# Side-chain changes in a minibinder against an Activator of Hsp90 ATPase homologue

The target is an Activator of Hsp90 ATPase homologue 1/2-like C-terminal domain-containing protein from Pseudomonadota.

Target sequence: MTSMTLVRQIAARPALVFDAMTTPEGIASWWGPDEGPVLLAETDVRVGGSFRVRFRMLDGTEHESEGRYLEVIRPERIVMSWRWTENGETDEGDEESRIEIGLRPIDSGTELTFTHARLQSEASRASHQDGWRGSLDKLVRHFAQG

Starting binder sequence: MTEEEKRLVRDVREFIAYLHEQGNDDLASAIAEELKRIATDESLPPEERLYNAIKKLFRREPWAYMFFLKFLPLKQ

Folding the sequences together gives this model.
Amino acid sequence: MTSMTLVRQIAARPALVFDAMTTPEGIASWWGPDEGPVLLAETDVRVGGSFRVRFRMLDGTEHESEGRYLEVIRPERIVMSWRWTENGETDEGDEESRIEIGLRPIDSGTELTFTHARLQSEASRASHQDGWRGSLDKLVRHFAQG
Amino acid sequence: MTEEEKRLVRDVREFIAYLHEQGNDDLASAIAEELKRIATDESLPPEERLYNAIKKLFRREPWAYMFFLKFLPLKQ
């Protein structure tokens, strides 16, 4: 098992960042590694609640992930299980991983710490790190526009 | 193996080299090592083992597949 962590400073108060990361409308503004659209976002933001997000990349391919909220402390902490869905089924190897999000107030807004843990291989870790880097860069830009 | 399948193997090798050239040694090495780990069916020729490993990797790791697809137009 391996993990990746990214840290970003976001020009918004923690509650706004929390809502961007947990509401369907907010998720639609940043989720995905490129500028392709979020097609579906469903969230039930409570311990035991589920989420599901589907997006399409600029090349036309679609990807979907799902999970359950394990910890929810508004506005400072979200923990959820996570896995890809709707990928090919022939050689399944998808194990649930865990996303941990911390939001700490700072003078300029929020310090976001994004950890994706329980990844099965270094290929998974490295690819998720690059994918989340693209997504979080969109989140930063979303709040910087303003 | 069809010519299309052979091309995929070649394109993935070029993708790994491209990642190194861009300074993304982390992803490049992680993909190469995972392909080596998956490509273990000794009943198959080496290149066919690698083709099967690539298909498995891209199915399990959509980020990696997406980055590969973004690379393809750039190798021109």

All structures and binding effects described here are computational predictions, not experimental observations.

## Glycine in place of Ala64 and glutamate in place of Tyr65

The starting binder is the first template, the design to which changes are applied and compared. Its Ala64 and Tyr65, in helix 4, lightly touch target Ser127 and Thr61, respectively. Predicted binding under these changes is severely impaired, and the template is retained.

No reliable complex emerges, which such light contacts do not readily explain. Glycine may destabilize the helix, or glutamate may be repelled by nearby acidic target residues.

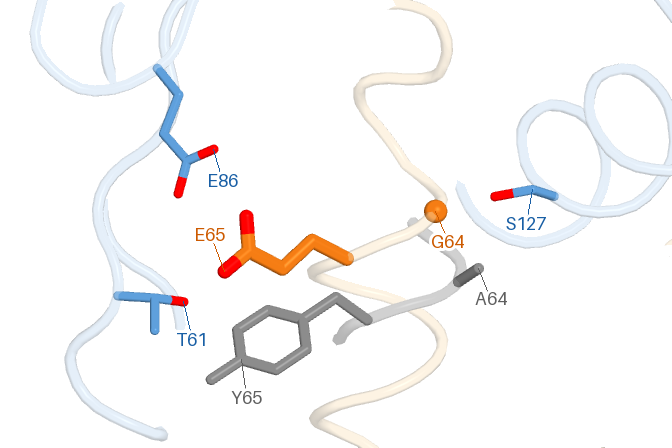
Glycine in place of Ala64 and glutamate in place of Tyr65 near target Thr61, Glu86 and Ser127, with old side chains gray, new ones orange and target residues blue. Here and below, any dashes link polar atoms that lie close in one sampled model; only those that persist from model to model count as bonds in the text.

## Tyrosine in place of Trp63

Here the change falls on binder Trp63, which packs from helix 4 against target Pro33, Trp84, Ser127, His128 and Gly131. Modelled binding is enhanced, and this variant becomes the template.

Tyrosine keeps the same partners. Nearby, binder Met66 gains contact with target Trp84, while binder Pro62 loses contact with target His63. The smaller ring may fill the site adequately while letting the helix settle more favorably.

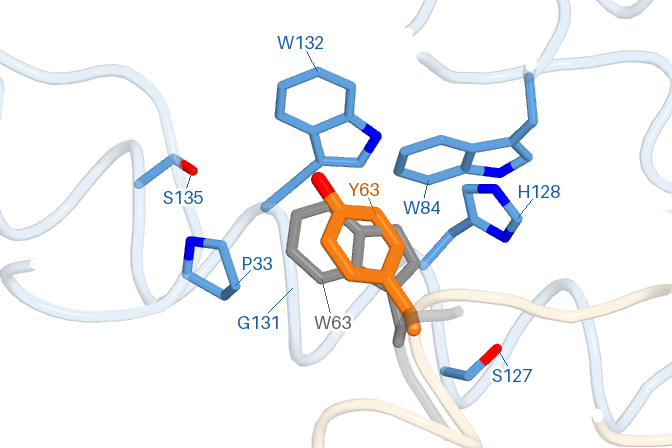
Tyrosine in place of Trp63 among target Pro33, Trp84, Ser127, His128 and Gly131.

## Isoleucine in place of Ala30 and serine in place of Phe67

Binder Ala30, in helix 2, rests on target Glu122, and binder Phe67, in helix 4, covers target Asp130 and Gly131. The variant is predicted to associate far less readily than the template and is discarded.

Its position on the target is uncertain. Isoleucine could crowd a close approach, and serine gives up a flat ring suited to lying over glycine; this variant cannot separate the two effects.

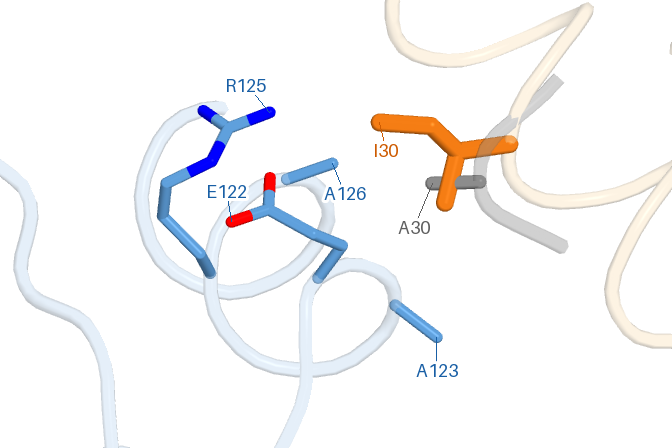
Isoleucine in place of Ala30 beside target Glu122, Ala123, Arg125 and Ala126.

## Leucine in place of Glu61

Binder Glu61, in the loop before helix 4, packs against target Ser124 and hydrogen-bonds to it. Computed binding with leucine here is greatly weakened, so glutamate stays.

No dependable binding mode is found. Leucine has no hydrogen-bond acceptor in its side chain, and probably leaves the serine, near the start of a target helix, without a polar partner.

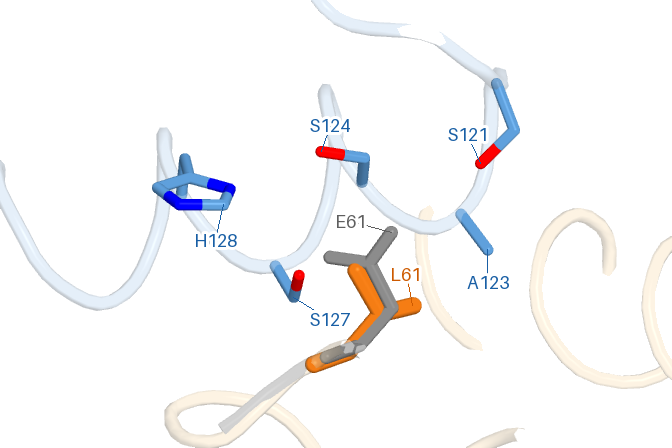
Leucine in place of Glu61 near target Ser121, Ser124, Ser127 and His128.

## Lysine in place of Pro62

This change concerns binder Pro62, which begins helix 4 and lies against target Trp84. Predicted binding is sharply diminished, and the template is unchanged.

The variant cannot be placed with confidence. Proline both restrains the backbone and offers a compact nonpolar ring to the tryptophan, and a flexible, charged lysine likely does neither job well.

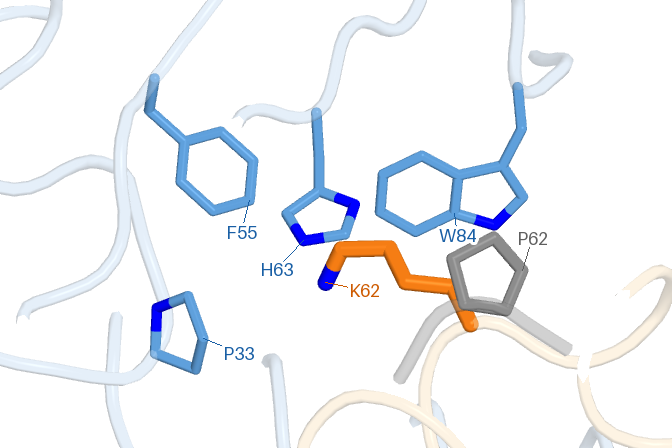
Lysine in place of Pro62, overlaid on the template's pose, with target Pro33, Phe55, His63 and Trp84.

## Leucine in place of Asn24 and isoleucine in place of Tyr63

Binder Asn24 hydrogen-bonds from a loop to target Asp130, while binder Tyr63 occupies the site lined by target Pro33, Trp84 and His128. The variant is expected to bind much less readily than the template and is set aside.

The complex is poorly defined. Leucine cannot supply the side-chain hydrogen bond, and branched isoleucine lacks an aromatic face; either loss could be responsible.

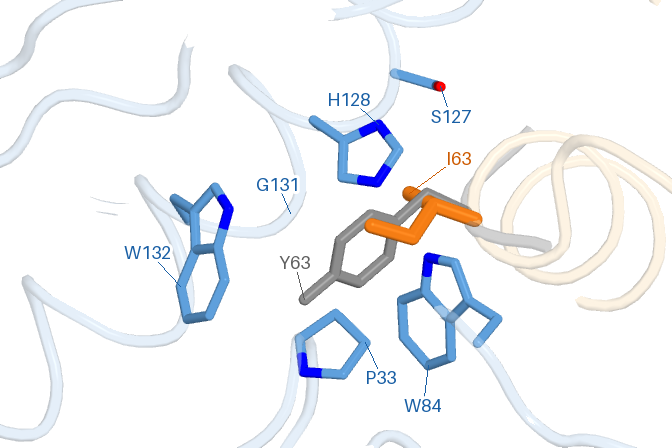
Isoleucine in place of Tyr63 among target Pro33, Trp84, Ser127, His128 and Gly131.

## Tyrosine in place of Leu57 and arginine in place of Lys70

Binder Leu57, in helix 3, grazes target Ala123, and binder Lys70, in helix 4, just reaches target Pro33 and Asp34. Modelled binding under these changes is strongly impaired, and neither is kept.

No convincing arrangement results, and the original contacts are too marginal to explain why. Arginine preserves the charge, but both replacements add bulk, which might disturb the interface or the binder's own packing.

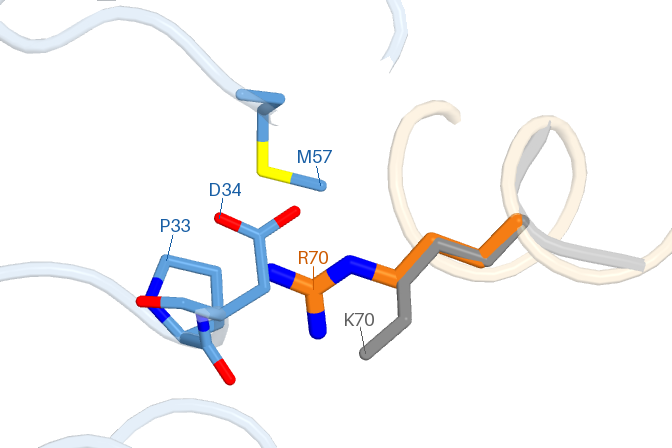
Arginine in place of Lys70, overlaid on the template's pose, near target Pro33, Asp34 and Met57.

## Histidine in place of Glu61

Here histidine is examined at the binder loop position where glutamate hydrogen-bonds to target Ser124. Predicted binding is greatly diminished by it, and the template stands.

As with leucine, the binder finds no well-supported position. Histidine can form hydrogen bonds, so polarity alone seems insufficient. The reach, shape or negative charge of glutamate probably matters.

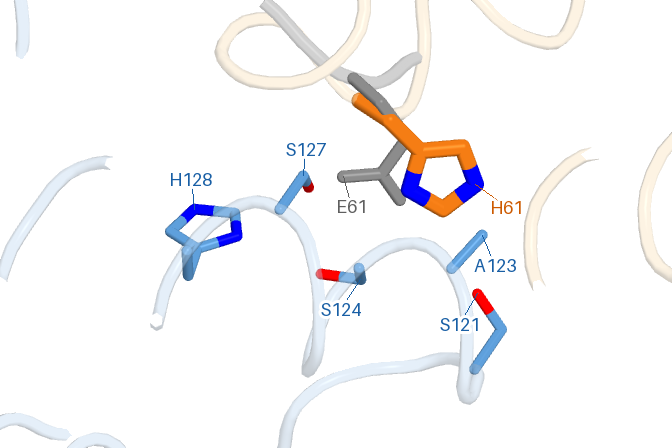
Histidine in place of Glu61 near target Ser121, Ser124, Ser127 and His128.

## Isoleucine in place of Ala30

Binder Ala30, which rests on target Glu122, is now changed alone. The variant is computed to associate far less readily than the template, so alanine remains.

The docking is again unresolved. Binder helix 2 probably lies too close to the target helix to admit a branched side chain. This change could account for the earlier paired result, leaving the effect of serine in place of Phe67 unknown.

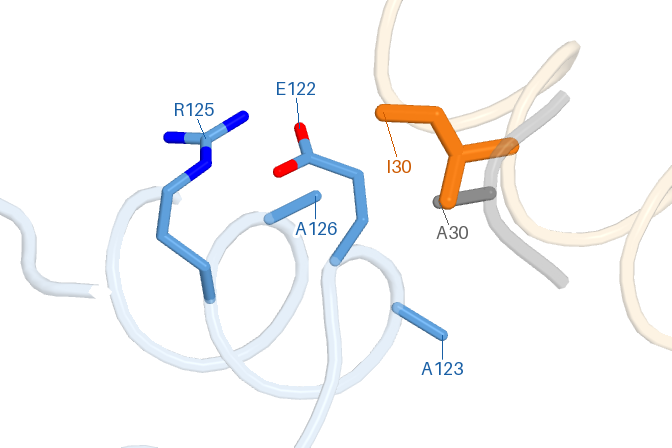
Isoleucine in place of Ala30 beside target Glu122, Ala123, Arg125 and Ala126.

## Arginine in place of Glu34 and serine in place of Met66

Binder Glu34, in helix 2, touches target Ala123. Binder Met66, in helix 4, nestles among target Pro33, Phe55, Met57, His63 and Trp84. Predicted binding under these changes is severely impaired, and both are dropped.

No reliable complex is obtained. Small, polar serine would leave a largely hydrophobic patch unfilled, although the charge reversal at binder position 34 may also contribute.

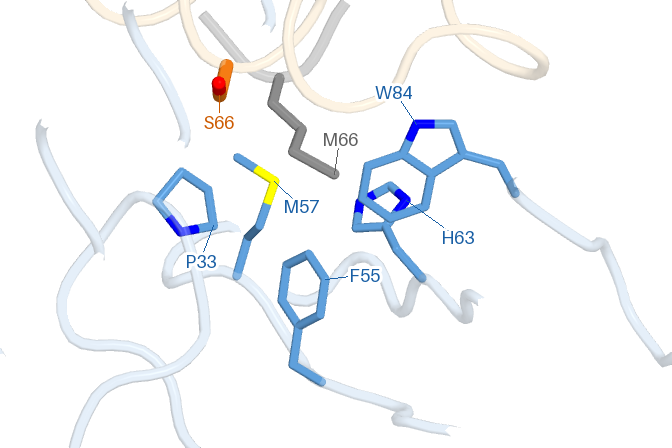
Serine in place of Met66 facing target Pro33, Phe55, Met57, His63 and Trp84.

## Methionine in place of Asp26 and isoleucine in place of Pro62

Binder Asp26, in helix 2, forms a salt bridge with target Arg125, and binder Pro62 meets target Trp84. Modelled binding is heavily diminished by the pair, which is not carried forward.

The binder's orientation is indeterminate. Methionine cannot pair with the arginine's charge, and isoleucine, though nonpolar, lacks the backbone constraint of proline. Either could underlie the decline.

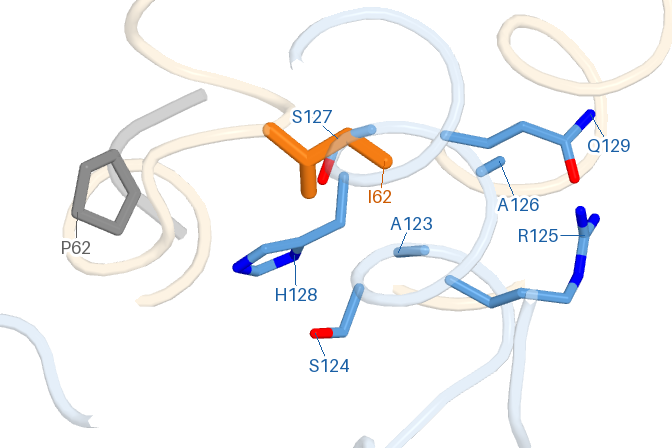
Isoleucine in place of Pro62, overlaid on the template's pose, with target residues Ala123 through Gln129 drawn.

## Leucine in place of Ile38 and lysine in place of Pro73

Neither binder Ile38, in helix 2, nor binder Pro73, in helix 4, has a persistent contact with the target. The variant is predicted to associate more readily than the template and replaces it.

Lys73 now packs against target Asp59, while Leu38 makes no steady contact. A positive side chain suits that acidic loop residue, although no salt bridge is evident. Removing proline may also regularize the helix, and leucine may adjust internal packing, so neither change can take sole credit.

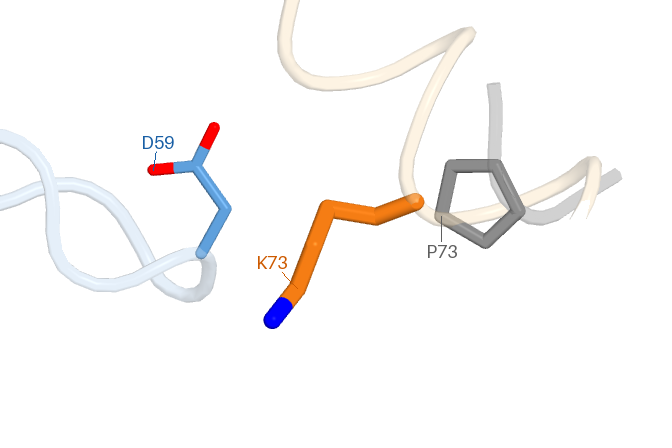
Lysine in place of Pro73 beside target Asp59.

## Histidine in place of Asn24 and aspartate in place of Pro62

In the template, binder Asn24 hydrogen-bonds to target Asp130 and binder Pro62 packs on target Trp84. Computed binding with both replaced is much poorer, so the template is kept.

The variant has no clear binding mode. Aspartate removes the proline ring and brings negative charge toward target Glu64 and Glu86, which could repel it. Histidine may also fail to reproduce the hydrogen-bond geometry of asparagine.

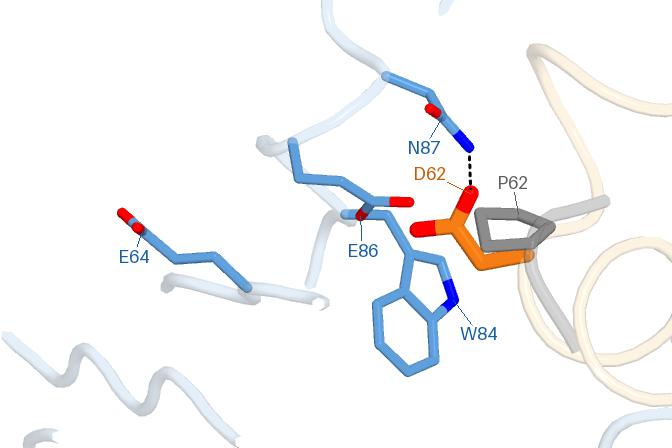
Aspartate in place of Pro62 near target Glu64, Trp84, Glu86 and Asn87.

## Arginine in place of Leu27

Here the change is to binder Leu27, which packs from helix 2 onto target Ala126 and Ser127. Predicted binding is markedly diminished, and leucine is retained.

No trustworthy placement is found. These small target residues offer a shallow surface suited to nonpolar packing. A long, charged arginine is probably hard to accommodate between the helices, even with target Asp130 nearby.

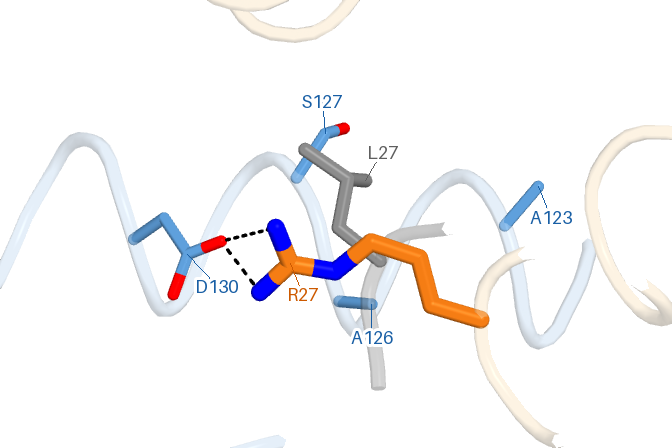
Arginine in place of Leu27 near target Ala123, Ala126, Ser127 and Asp130.

## Histidine in place of Asn24 and asparagine in place of Tyr63

Binder Asn24 is the hydrogen-bond partner of target Asp130, and binder Tyr63 sits between target Pro33, Trp84 and the helix carrying His128. The variant is expected to bind far less readily than the template and is not adopted.

The complex remains ill-defined. Asparagine is likely too small and polar to stand in for the ring. However, histidine at binder position 24 also appears in an earlier unfavorable pair and could contribute to both results.

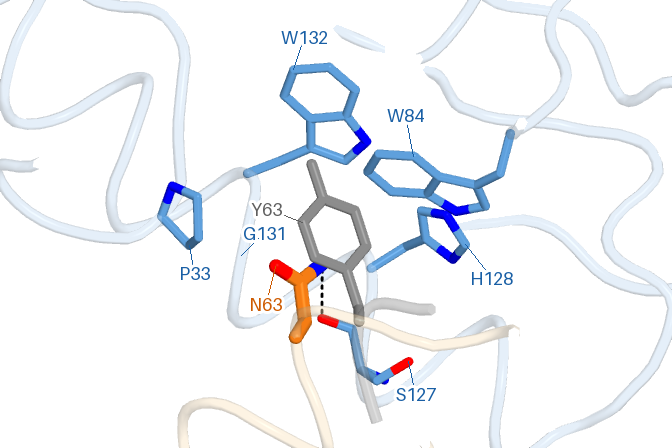
Asparagine in place of Tyr63 among target Pro33, Trp84, Ser127, His128 and Gly131.

## Alanine in place of Val12 and phenylalanine in place of Tyr63

Binder Val12, in helix 1, has no lasting target contact, whereas binder Tyr63 packs on target Pro33, Trp84, Ser127, His128 and Gly131. Predicted binding under these changes is improved, and the variant becomes the template.

Phe63 keeps all of those partners, and Ala12 makes no steady contact. The tyrosine hydroxyl thus appears dispensable, and removing it may ease burial of the ring. Alanine could also help indirectly by favoring the helix.

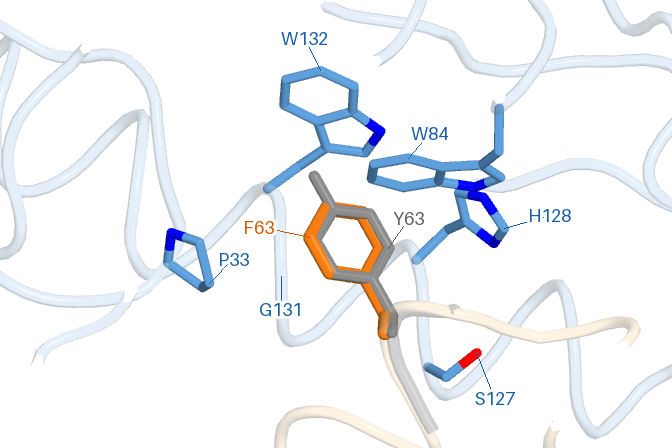
Phenylalanine in place of Tyr63 among target Pro33, Trp84, Ser127, His128 and Gly131.

## Arginine in place of His20 and glutamine in place of Met66

Binder His20, in helix 1, does not consistently touch the target, while binder Met66 contacts target Pro33, Phe55, Met57, His63 and Trp84. Modelled binding is greatly diminished by these changes, and the template is unaltered.

The variant adopts no dependable position. Glutamine approximates methionine in length, so this result and the serine one together suggest a need for hydrophobic character. An indirect effect of arginine cannot be excluded.

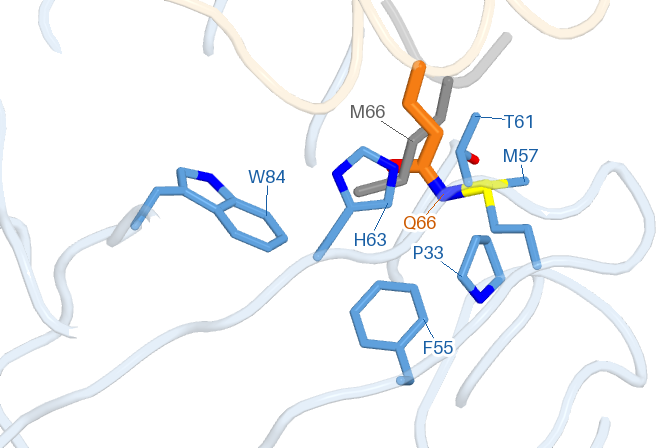
Glutamine in place of Met66 facing target Pro33, Phe55, Met57, His63 and Trp84.

## The final design and what the predictions favor

The best design carries alanine in place of Val12, leucine in place of Ile38, phenylalanine in place of Trp63 and lysine in place of Pro73. Its interface is confidently modelled, and its predicted binding is far better than that of the starting binder.

Final binder sequence: MTEEEKRLVRDAREFIAYLHEQGNDDLASAIAEELKRLATDESLPPEERLYNAIKKLFRREPFAYMFFLKFLKLKQ

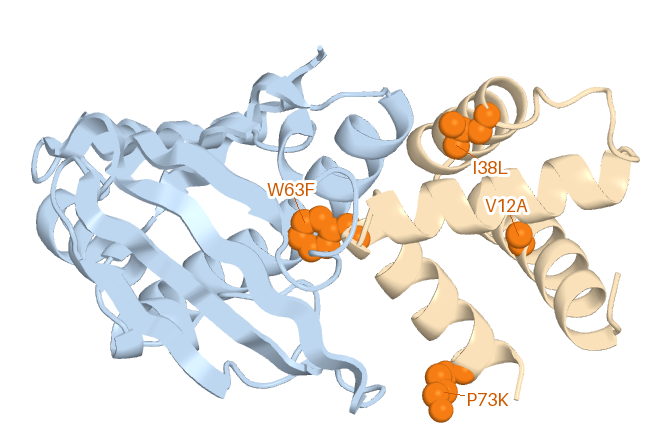
The final complex, with the target pale blue, the binder pale orange and side chains that differ from the start as orange spheres.

The predictions favor a nonpolar center on binder helix 4. Position 63 suits an aromatic ring against target Pro33, Trp84 and His128, with phenylalanine in the best design. Binder Met66 fills the patch around target Phe55 and Met57, Pro62 meets target Trp84 and Glu86, and Phe67 covers target Pro33, Asp130 and Gly131. On binder helix 2, the preference is for nonpolar Leu27 against target Ala126 and Ser127, and small Ala30 against target Glu122.

Around this center, the favored design pairs binder Glu61 with target Ser124, binder Asn24 with target Asp130, binder Asp26 with target Arg125, and binder Lys73 with target Asp59. Binder Glu34 touches target Ala123, and binder Arg59, never varied, packs on target Thr90 and forms a backbone hydrogen bond with target Asn87.

Single changes argue most directly against arginine at binder position 27, isoleucine at 30, leucine or histidine at 61, and lysine at 62. Paired changes suggest, less firmly, avoiding nonaromatic residues at 63, polar residues at 66, and loss of the polar partners at 24 and 26.